Reshaping a nanobody against a Helicobacter DUF559 protein

The target was a DUF559 domain-containing protein from Helicobacter, possibly a single domain of it: MDSFDSKRLYESIKLVLDLGYKIESLYYDSGSFGNFVVVLQKDKKYIQIQNDRGNKIFVDKGIKSKNNLQWKEIYEISIIDNEYEALKKLCNDLAQKGFLND

The starting binder was a nanobody of 113 residues: QVQLQESGGGLVQAGGSLRLSCAASGNSFSRSIFGWYRQAPGKEREFVAAIDSDGETKYADSVKGRFTISRDNAKNTVYLQMNSLKPEDTAVYYCASNAKRYWGQGTQVTVSS

Computed backbone of the complex, before any changes:
Amino acid sequence: MDSFDSKRLYESIKLVLDLGYKIESLYYDSGSFGNFVVVLQKDKKYIQIQNDRGNKIFVDKGIKSKNNLQWKEIYEISIIDNEYEALKKLCNDLAQKGFLND
Amino acid sequence: QVQLQESGGGLVQAGGSLRLSCAASGNSFSRSIFGWYRQAPGKEREFVAAIDSDGETKYADSVKGRFTISRDNAKNTVYLQMNSLKPEDTAVYYCASNAKRYWGQGTQVTVSS
Repeated sequence: MDSFDSKRLYESIKLVLDLGYKIESLYYDSGSFGNFVVVLQKDKKYIQIQNDRGNKIFVDKGIKSKNNLQWKEIYEISIIDNEYEALKKLCNDLAQKGFLND
Repeated sequence: QVQLQESGGGLVQAGGSLRLSCAASGNSFSRSIFGWYRQAPGKEREFVAAIDSDGETKYADSVKGRFTISRDNAKNTVYLQMNSLKPEDTAVYYCASNAKRYWGQGTQVTVSS
């Protein structure tokens, strides 16, 4: 991500937010590759979306245990045009594939 | 959940070498970006080097040509080879992942003149 834009991020993940997910946390590392992690939460369900250096966005599903949040990769998408368009497509794919269901 | 543990720090004379290791546990190592950061006494933590999932690397100007970051996905380990060490490299070195979401406990490197 060349620069951080919270408005574009919110617009890109709007489908997930409309389904009741909230942004639990957001991490951005301008000092390395400009990579990010956004963690989304609905009740006890967690998903984590992160980019790799301009090529792919990965998605993990998490379940909070007593001591830890455990992550399992469930999906990835390549970035073809830009990361915000890829993010929007990814969120649509997650919904279509049932990853966002209760 | 990612857990990071650094090792390999110690006392070394200027001009010497050290190799730091960062053992990662948890899932998704092969797709994660890893970085090394350092913090000298009285200073802010600063970027040293990073390696992405494809093996591409980035370095702070102060360490280019002297330090090399690498990864071994089979061993879930990231390395920092530090050559031609200077007293200015003295710091606690930290491994970090997932956009600085996860940090190790740090390992001390001390370079004597």

All structures and binding outcomes here were predicted by computer rather than measured. Residues are numbered sequentially along each chain, not by an antibody scheme.

The nanobody lay across the target's strands and adjoining loops. In CDR1, Arg31 formed salt bridges with target Asp60 and Glu73, and Ile33 rested on target Phe33. CDR2 gathered around the same ring and target Asp52. CDR3 reached target Tyr27, Asp29, Gln48 and Trp71, and framework residues added contacts at the edges.

The first candidate combined I33V, D52N and R101Q. Binder Ile33 had touched target Phe33, Asn35 and Asp52, binder Asp52 had touched Phe33 close to the target's own Asp52, and binder Arg101 had met target Tyr27 and Gln48. With these changes present, the binder's predicted hold tightened, and the candidate became the running best. Val33 and Gln101 kept the old contacts, while Asn52 now packed against target Asp52. Relief of repulsion between the aspartates was a plausible reason, though it was not tested alone.

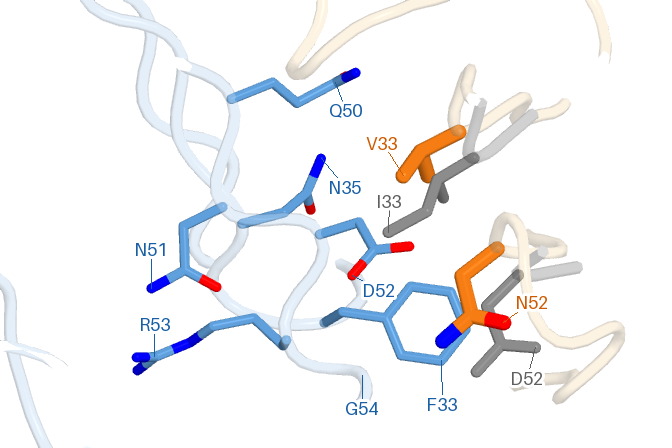
I33V and D52N near target Phe33, Asn35 and Asp52, with old side chains gray, new ones orange and target residues blue. Each close-up shows one of several predicted models, with close polar atoms joined by dashes; the discussion ignores those that don't recur across predictions.

Next, S53Y replaced a serine that hydrogen-bonded to target Asp52 and touched Phe58. The variant was classed as lowering predicted affinity. The tyrosine made new hydrogen bonds to target Asn55 and Lys56, but those to Asp52 vanished, as did binder Lys100's salt bridge. The larger ring may have shifted the binder on its site.

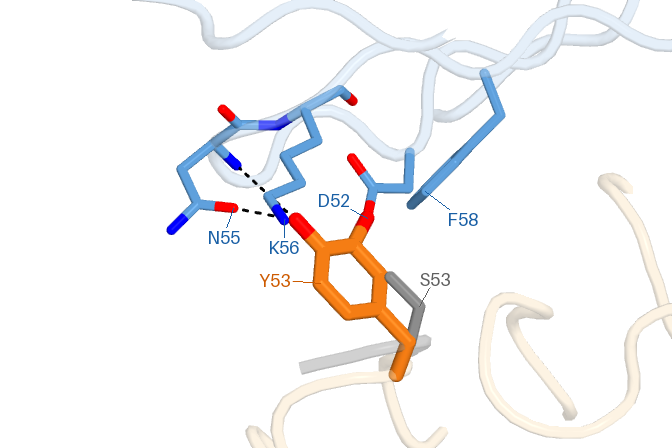
S53Y beside target Asp52, Asn55, Lys56 and Phe58.

K100F and Q101D came together. Binder Lys100 had formed a salt bridge with target Asp29, and Gln101 a hydrogen bond with target Gln48. Relative to the running best, computed affinity fell sharply. Both bonds disappeared, and binder Ala99 lost much of its packing. Trading a positive charge for a negative one near Asp29 probably suited this patch poorly.

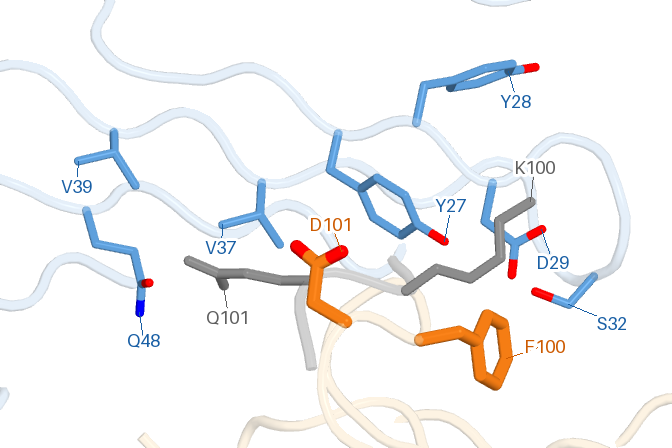
K100F and Q101D near target Tyr27, Asp29 and Gln48.

Another candidate carried A50V, A99Y and Y102L. Binder Ala50 had rested on target Phe33, Ala99 had nestled among target Tyr27, Tyr28, Asn35 and Phe36, and Tyr102 had hydrogen-bonded to target Trp71. Put simply, this binder was predicted to stick far less tightly. It could not be placed with confidence, so crowding at the former alanines remained only a guess.

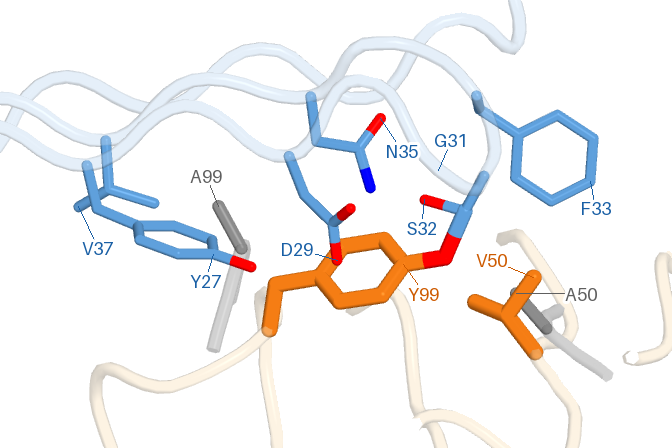
A99Y and A50V with target Tyr27, Phe33 and Asn35.

V33P, N52S and N98Y followed. Binder Val33 and Asn52 had both packed on target Phe33 and Asp52, while Asn98 only grazed the strands around target Gln48 and Gln50. The variant showed greatly reduced binding in the prediction. Pro33 merely brushed target Asn35, Ser52 kept only Phe33, and Tyr98 hardly reached Gln50. Thinner packing around Phe33 and Asp52 may have contributed.

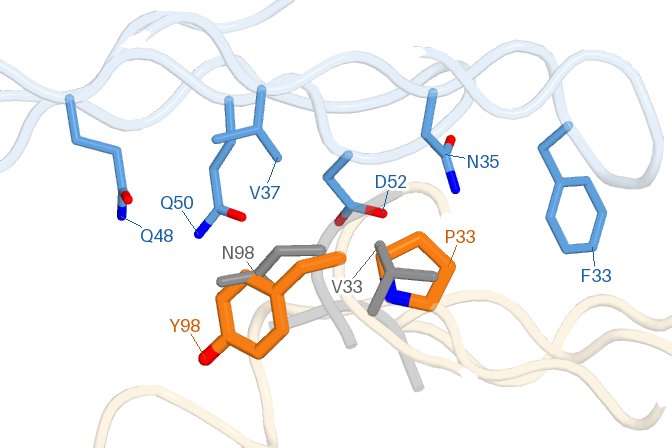
N98Y and V33P near target Phe33, Asn35, Gln50 and Asp52.

S28I was paired with K58F. Binder Ser28 had scarcely met target Asp60, whereas Lys58 packed on target Ser32 and Phe33 and hydrogen-bonded to the Ser32 backbone. With this pair, the modelled hold loosened greatly, and no reliable pose emerged. Phenylalanine cannot supply the lysine's hydrogen bond, which offered one possible explanation.

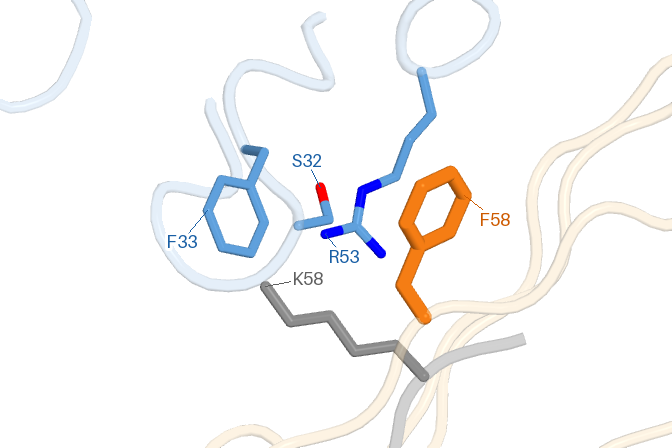
K58F beside target Ser32 and Phe33.

Q101L altered only the glutamine that lay on target Tyr27 and bonded to Gln48. This variant was rated as lowering predicted affinity. Leucine kept the packing but lost the bond, and a new hydrogen bond from binder Arg31 to the backbone of target Tyr75 did not compensate. A polar partner for Gln48 seemed to matter.

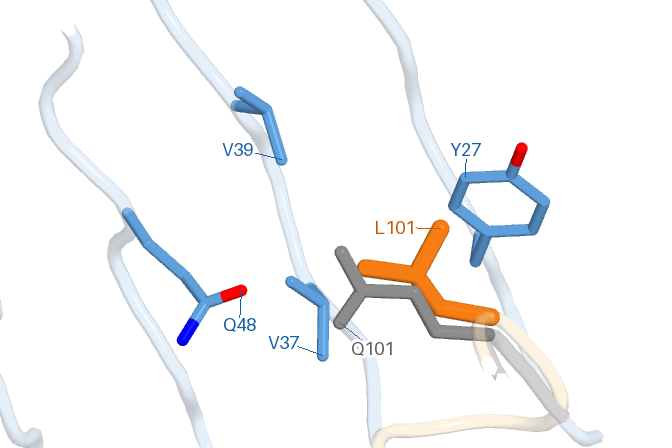
Q101L near target Tyr27 and Gln48.

The next candidate joined D54E, N98L and K100Q. Binder Asp54 had bonded to the backbone of target Asn55, Asn98 had been loosely engaged, and Lys100 had paired with target Asp29. Against the running best, expected affinity was lower. Glu54 added contacts with target Gly54 and Asn55, and Leu98 packed on Val37 and Gln50, but Gln100 offered Asp29 a neutral hydrogen bond. Losing the salt bridge may have outweighed the gains.

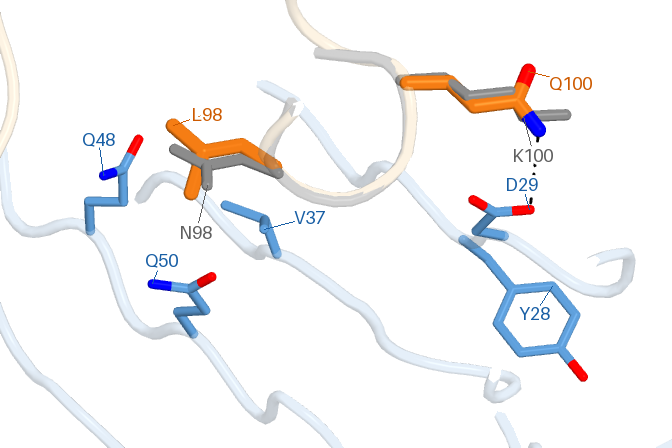
N98L and K100Q with target Asp29, Val37 and Gln50.

D54P and T57S changed the aspartate bonded to target Asn55 and a threonine that skimmed target Phe33. In short, the binder was predicted to stick about as before, and the running best stood. Pro54 gave up the bond and rested on target Gly54, while Ser57 stayed peripheral. The Asn55 bond therefore looked dispensable.

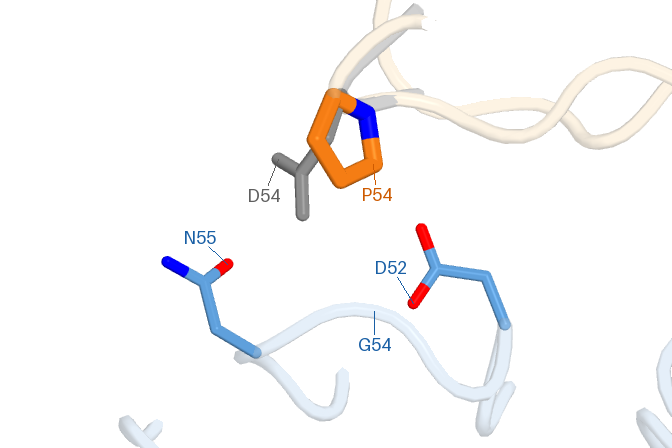
D54P near target Gly54 and Asn55.

K58F returned alongside Q101I, replacing the binder's hydrogen-bond partners for target Ser32 and Gln48. The variant showed much weaker predicted binding, with no trustworthy pose. Neither new side chain could make those bonds. Both candidates containing K58F had now fared alike, which cast suspicion on it without isolating it.

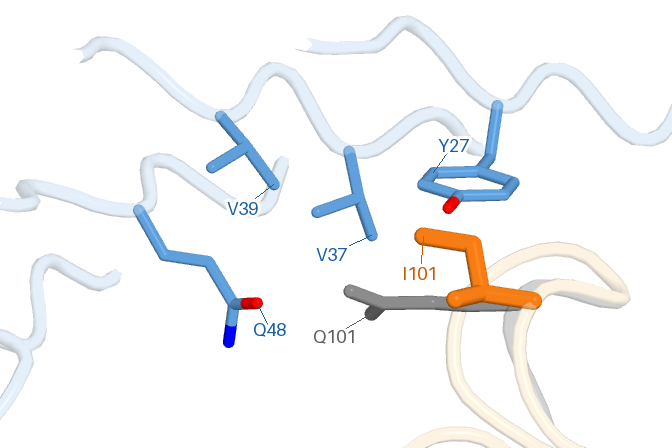
Q101I near target Tyr27 and Gln48, with the variant laid onto the earlier design's pose.

S53D, E56D and N98Y were tried together. Binder Ser53 had bonded to target Asp52, Glu56 had grazed target Phe33 and Arg53, and Asn98 had brushed the strands near Gln50. Given these changes, the computed hold slackened greatly, and the binder's position was uncertain. Asp53 might have been repelled by target Asp52, and Tyr98 might have been too bulky.

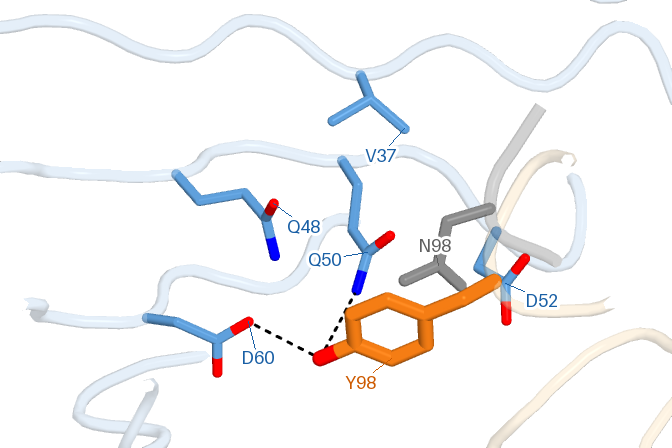
N98Y among target Val37, Gln48 and Gln50.

S32T, I51F and N98Q each altered a marginal contact: binder Ser32 with target Gln50, Ile51 with target Phe33, and Asn98 with the strands bearing Gln48 and Gln50. The variant was classed as enhancing predicted affinity and became the running best. Thr32 hydrogen-bonded to Gln50, while Gln98 packed on it and bonded to Gln48, which binder Gln101 released. Phe51 stayed marginal. Better pairing with the target's glutamines probably helped, though no single change could be credited.

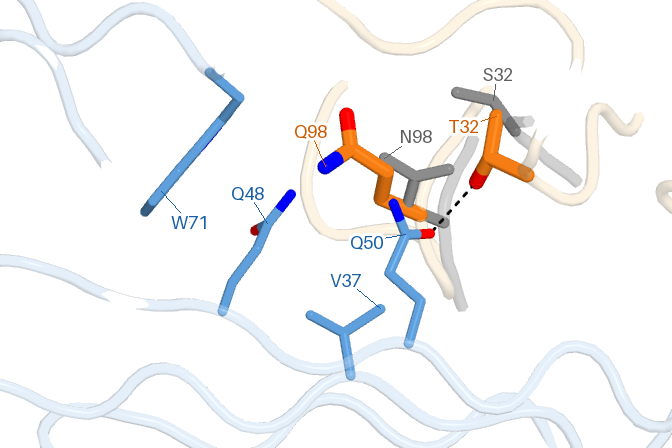
N98Q and S32T with target Gln48 and Gln50.

From that design came D54G, K100G and Q101R. Binder Asp54 had touched target Gly54 and Asn55, Lys100 had paired with Asp29, and Gln101 had lain on Tyr27. Compared with the running best, modelled affinity dropped. Arg101 bonded to target Gln48, but both glycines made little or no contact, and binder Tyr102 lost its bond to Trp71. The missing salt bridge was again a likely factor.

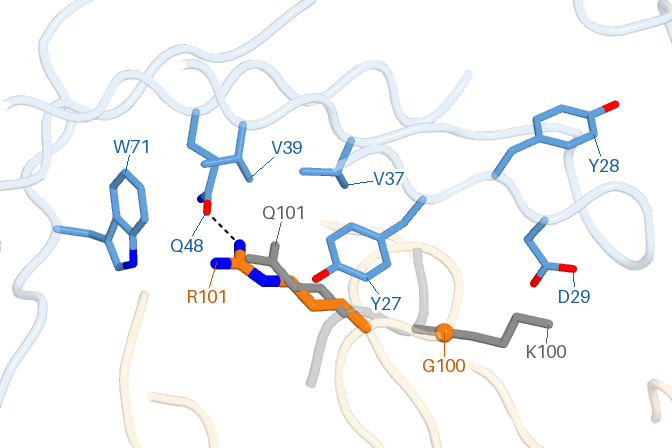
Q101R and K100G near target Tyr27, Asp29 and Gln48.

R31S, D54L and Y102H formed the next candidate. Binder Arg31 had packed on target Phe58 and by now paired with Glu73 and Glu76, Asp54 had met target Asn55, and Tyr102 had bonded to Trp71. Simply stated, the binder was expected to stick much less tightly. No dependable pose was found, but serine has neither the reach nor the charge to serve those glutamates.

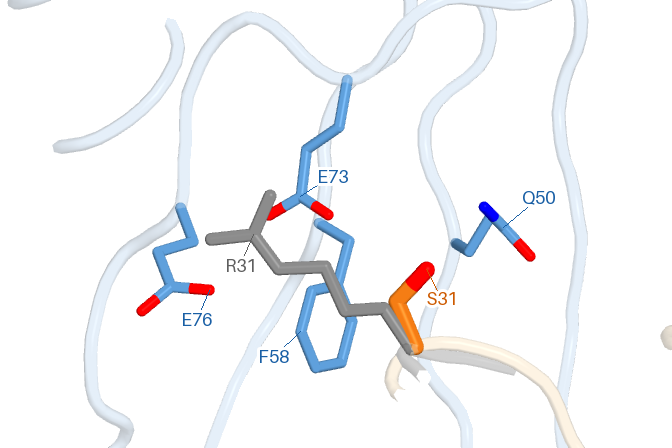
R31S with target Phe58, Glu73 and Glu76.

G26E and A50G replaced a binder glycine with no lasting contact and the alanine on target Phe33. The variant showed sharply reduced binding in the model. Glu26 found no partner, Gly50 scarcely reached Phe33, and binder Glu56 and Gln98 also lost packing. The alanine's methyl group may have been missed, although Glu26 could also have disturbed CDR1.

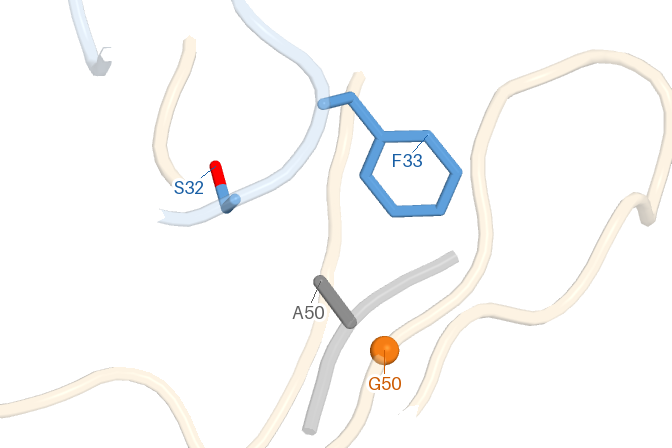
A50G beside target Ser32 and Phe33.

V33I, A99I and K100R enlarged the binder residues that met target Phe33, the Tyr27 and Phe36 patch, and Asp29, respectively. With them present, the predicted hold loosened greatly. Ile33 lost Phe33, Ile99 moved toward target Asp29 and Val37, and Arg100 lay on Tyr27 without a salt bridge. Binder Thr32 also lost its bond to Gln50. Since the starting design had accommodated Ile33, crowding in CDR3 seemed the likelier cause.

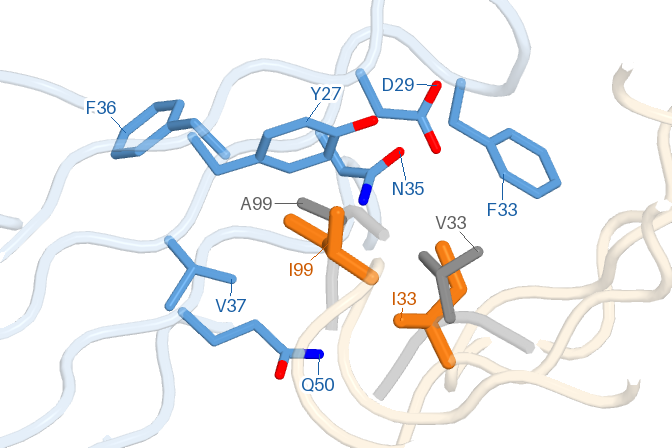
A99I and V33I among target Tyr27, Asp29, Phe33, Asn35 and Val37.

N27L changed a binder asparagine that had initially met target Trp71 but no longer held a stable contact. The variant was rated as raising predicted affinity and became the running best. Leucine only brushed Trp71, yet binder Val2 and Ser28 gained hydrogen bonds to the backbones of target Leu69 and Glu73, and Ala99 regained target Tyr28. The benefit was probably indirect, through better seating of CDR1 and the N-terminus.

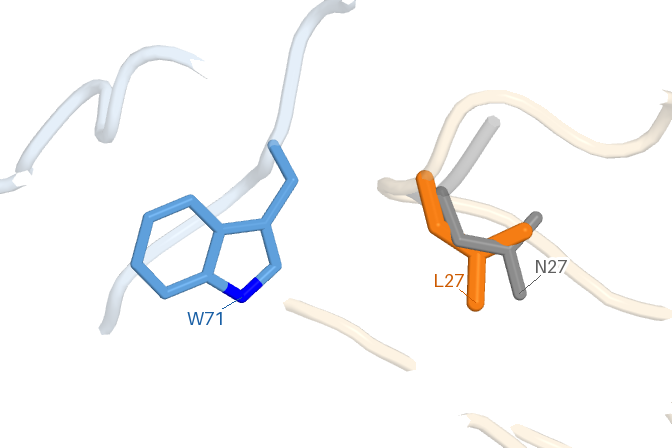
N27L beside target Trp71.

R31K and F51L replaced the arginine engaging target Gln50, Phe58, Glu73 and Glu76, and the phenylalanine skimming target Phe33. Relative to the running best, computed affinity rose, and both changes were kept. Lys31 preserved the arginine's contacts and Leu51 remained marginal, while binder Asp54 came near the like-charged target Asp52. The contacts did not explain the gain.

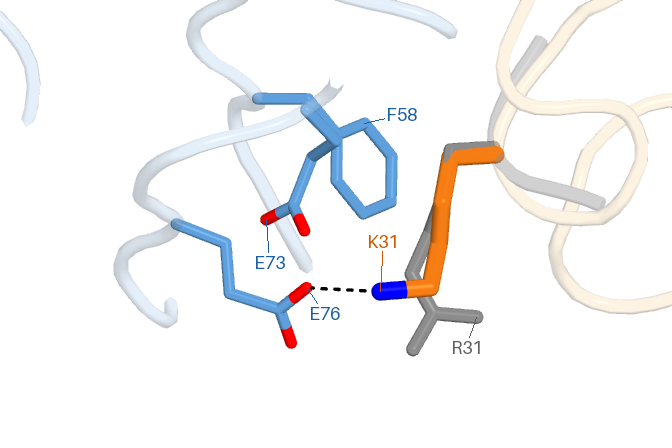
R31K with target Phe58, Glu73 and Glu76.

That candidate was the best overall, with a confidently modelled interface and far stronger predicted binding than the start. It carried N27L, R31K, S32T, I33V, I51L, D52N, N98Q and R101Q, and its sequence was: QVQLQESGGGLVQAGGSLRLSCAASGLSFSKTVFGWYRQAPGKEREFVAALNSDGETKYADSVKGRFTISRDNAKNTVYLQMNSLKPEDTAVYYCASQAKQYWGQGTQVTVSS

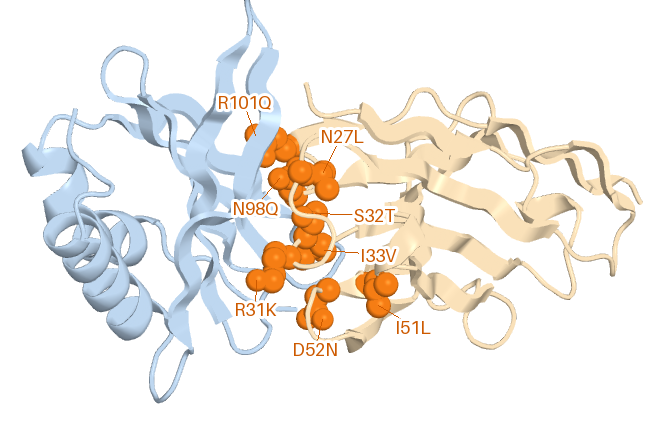
The final complex, with the target pale blue, the binder pale orange and side chains that differ from the start as orange spheres.

For this target, the predictions favored positive charges facing the acidic patches: lysine or arginine at binder position 31 for target Glu73 and Glu76, and lysine at 100 for Asp29. Around target Phe33 and Asp52, they favored compact packing from binder Val33 and Ala50, a neutral Asn52, a small hydrogen-bonding Ser53, and Lys58 reaching the target's Ser32 backbone. Along the strands, they favored a small Ala99, polar residues at 32, 98 and 101 for target Gln48 and Gln50, and Tyr102 and Leu27 near target Trp71. Binder positions 54 and 57 appeared more tolerant. The predictions disfavored tyrosine at 53 and leucine at 101. With less certainty, because the changes came in groups, they also disfavored bulky residues at 98 or 99, phenylalanine at 58, acids facing target Asp52, and loss of either positive anchor.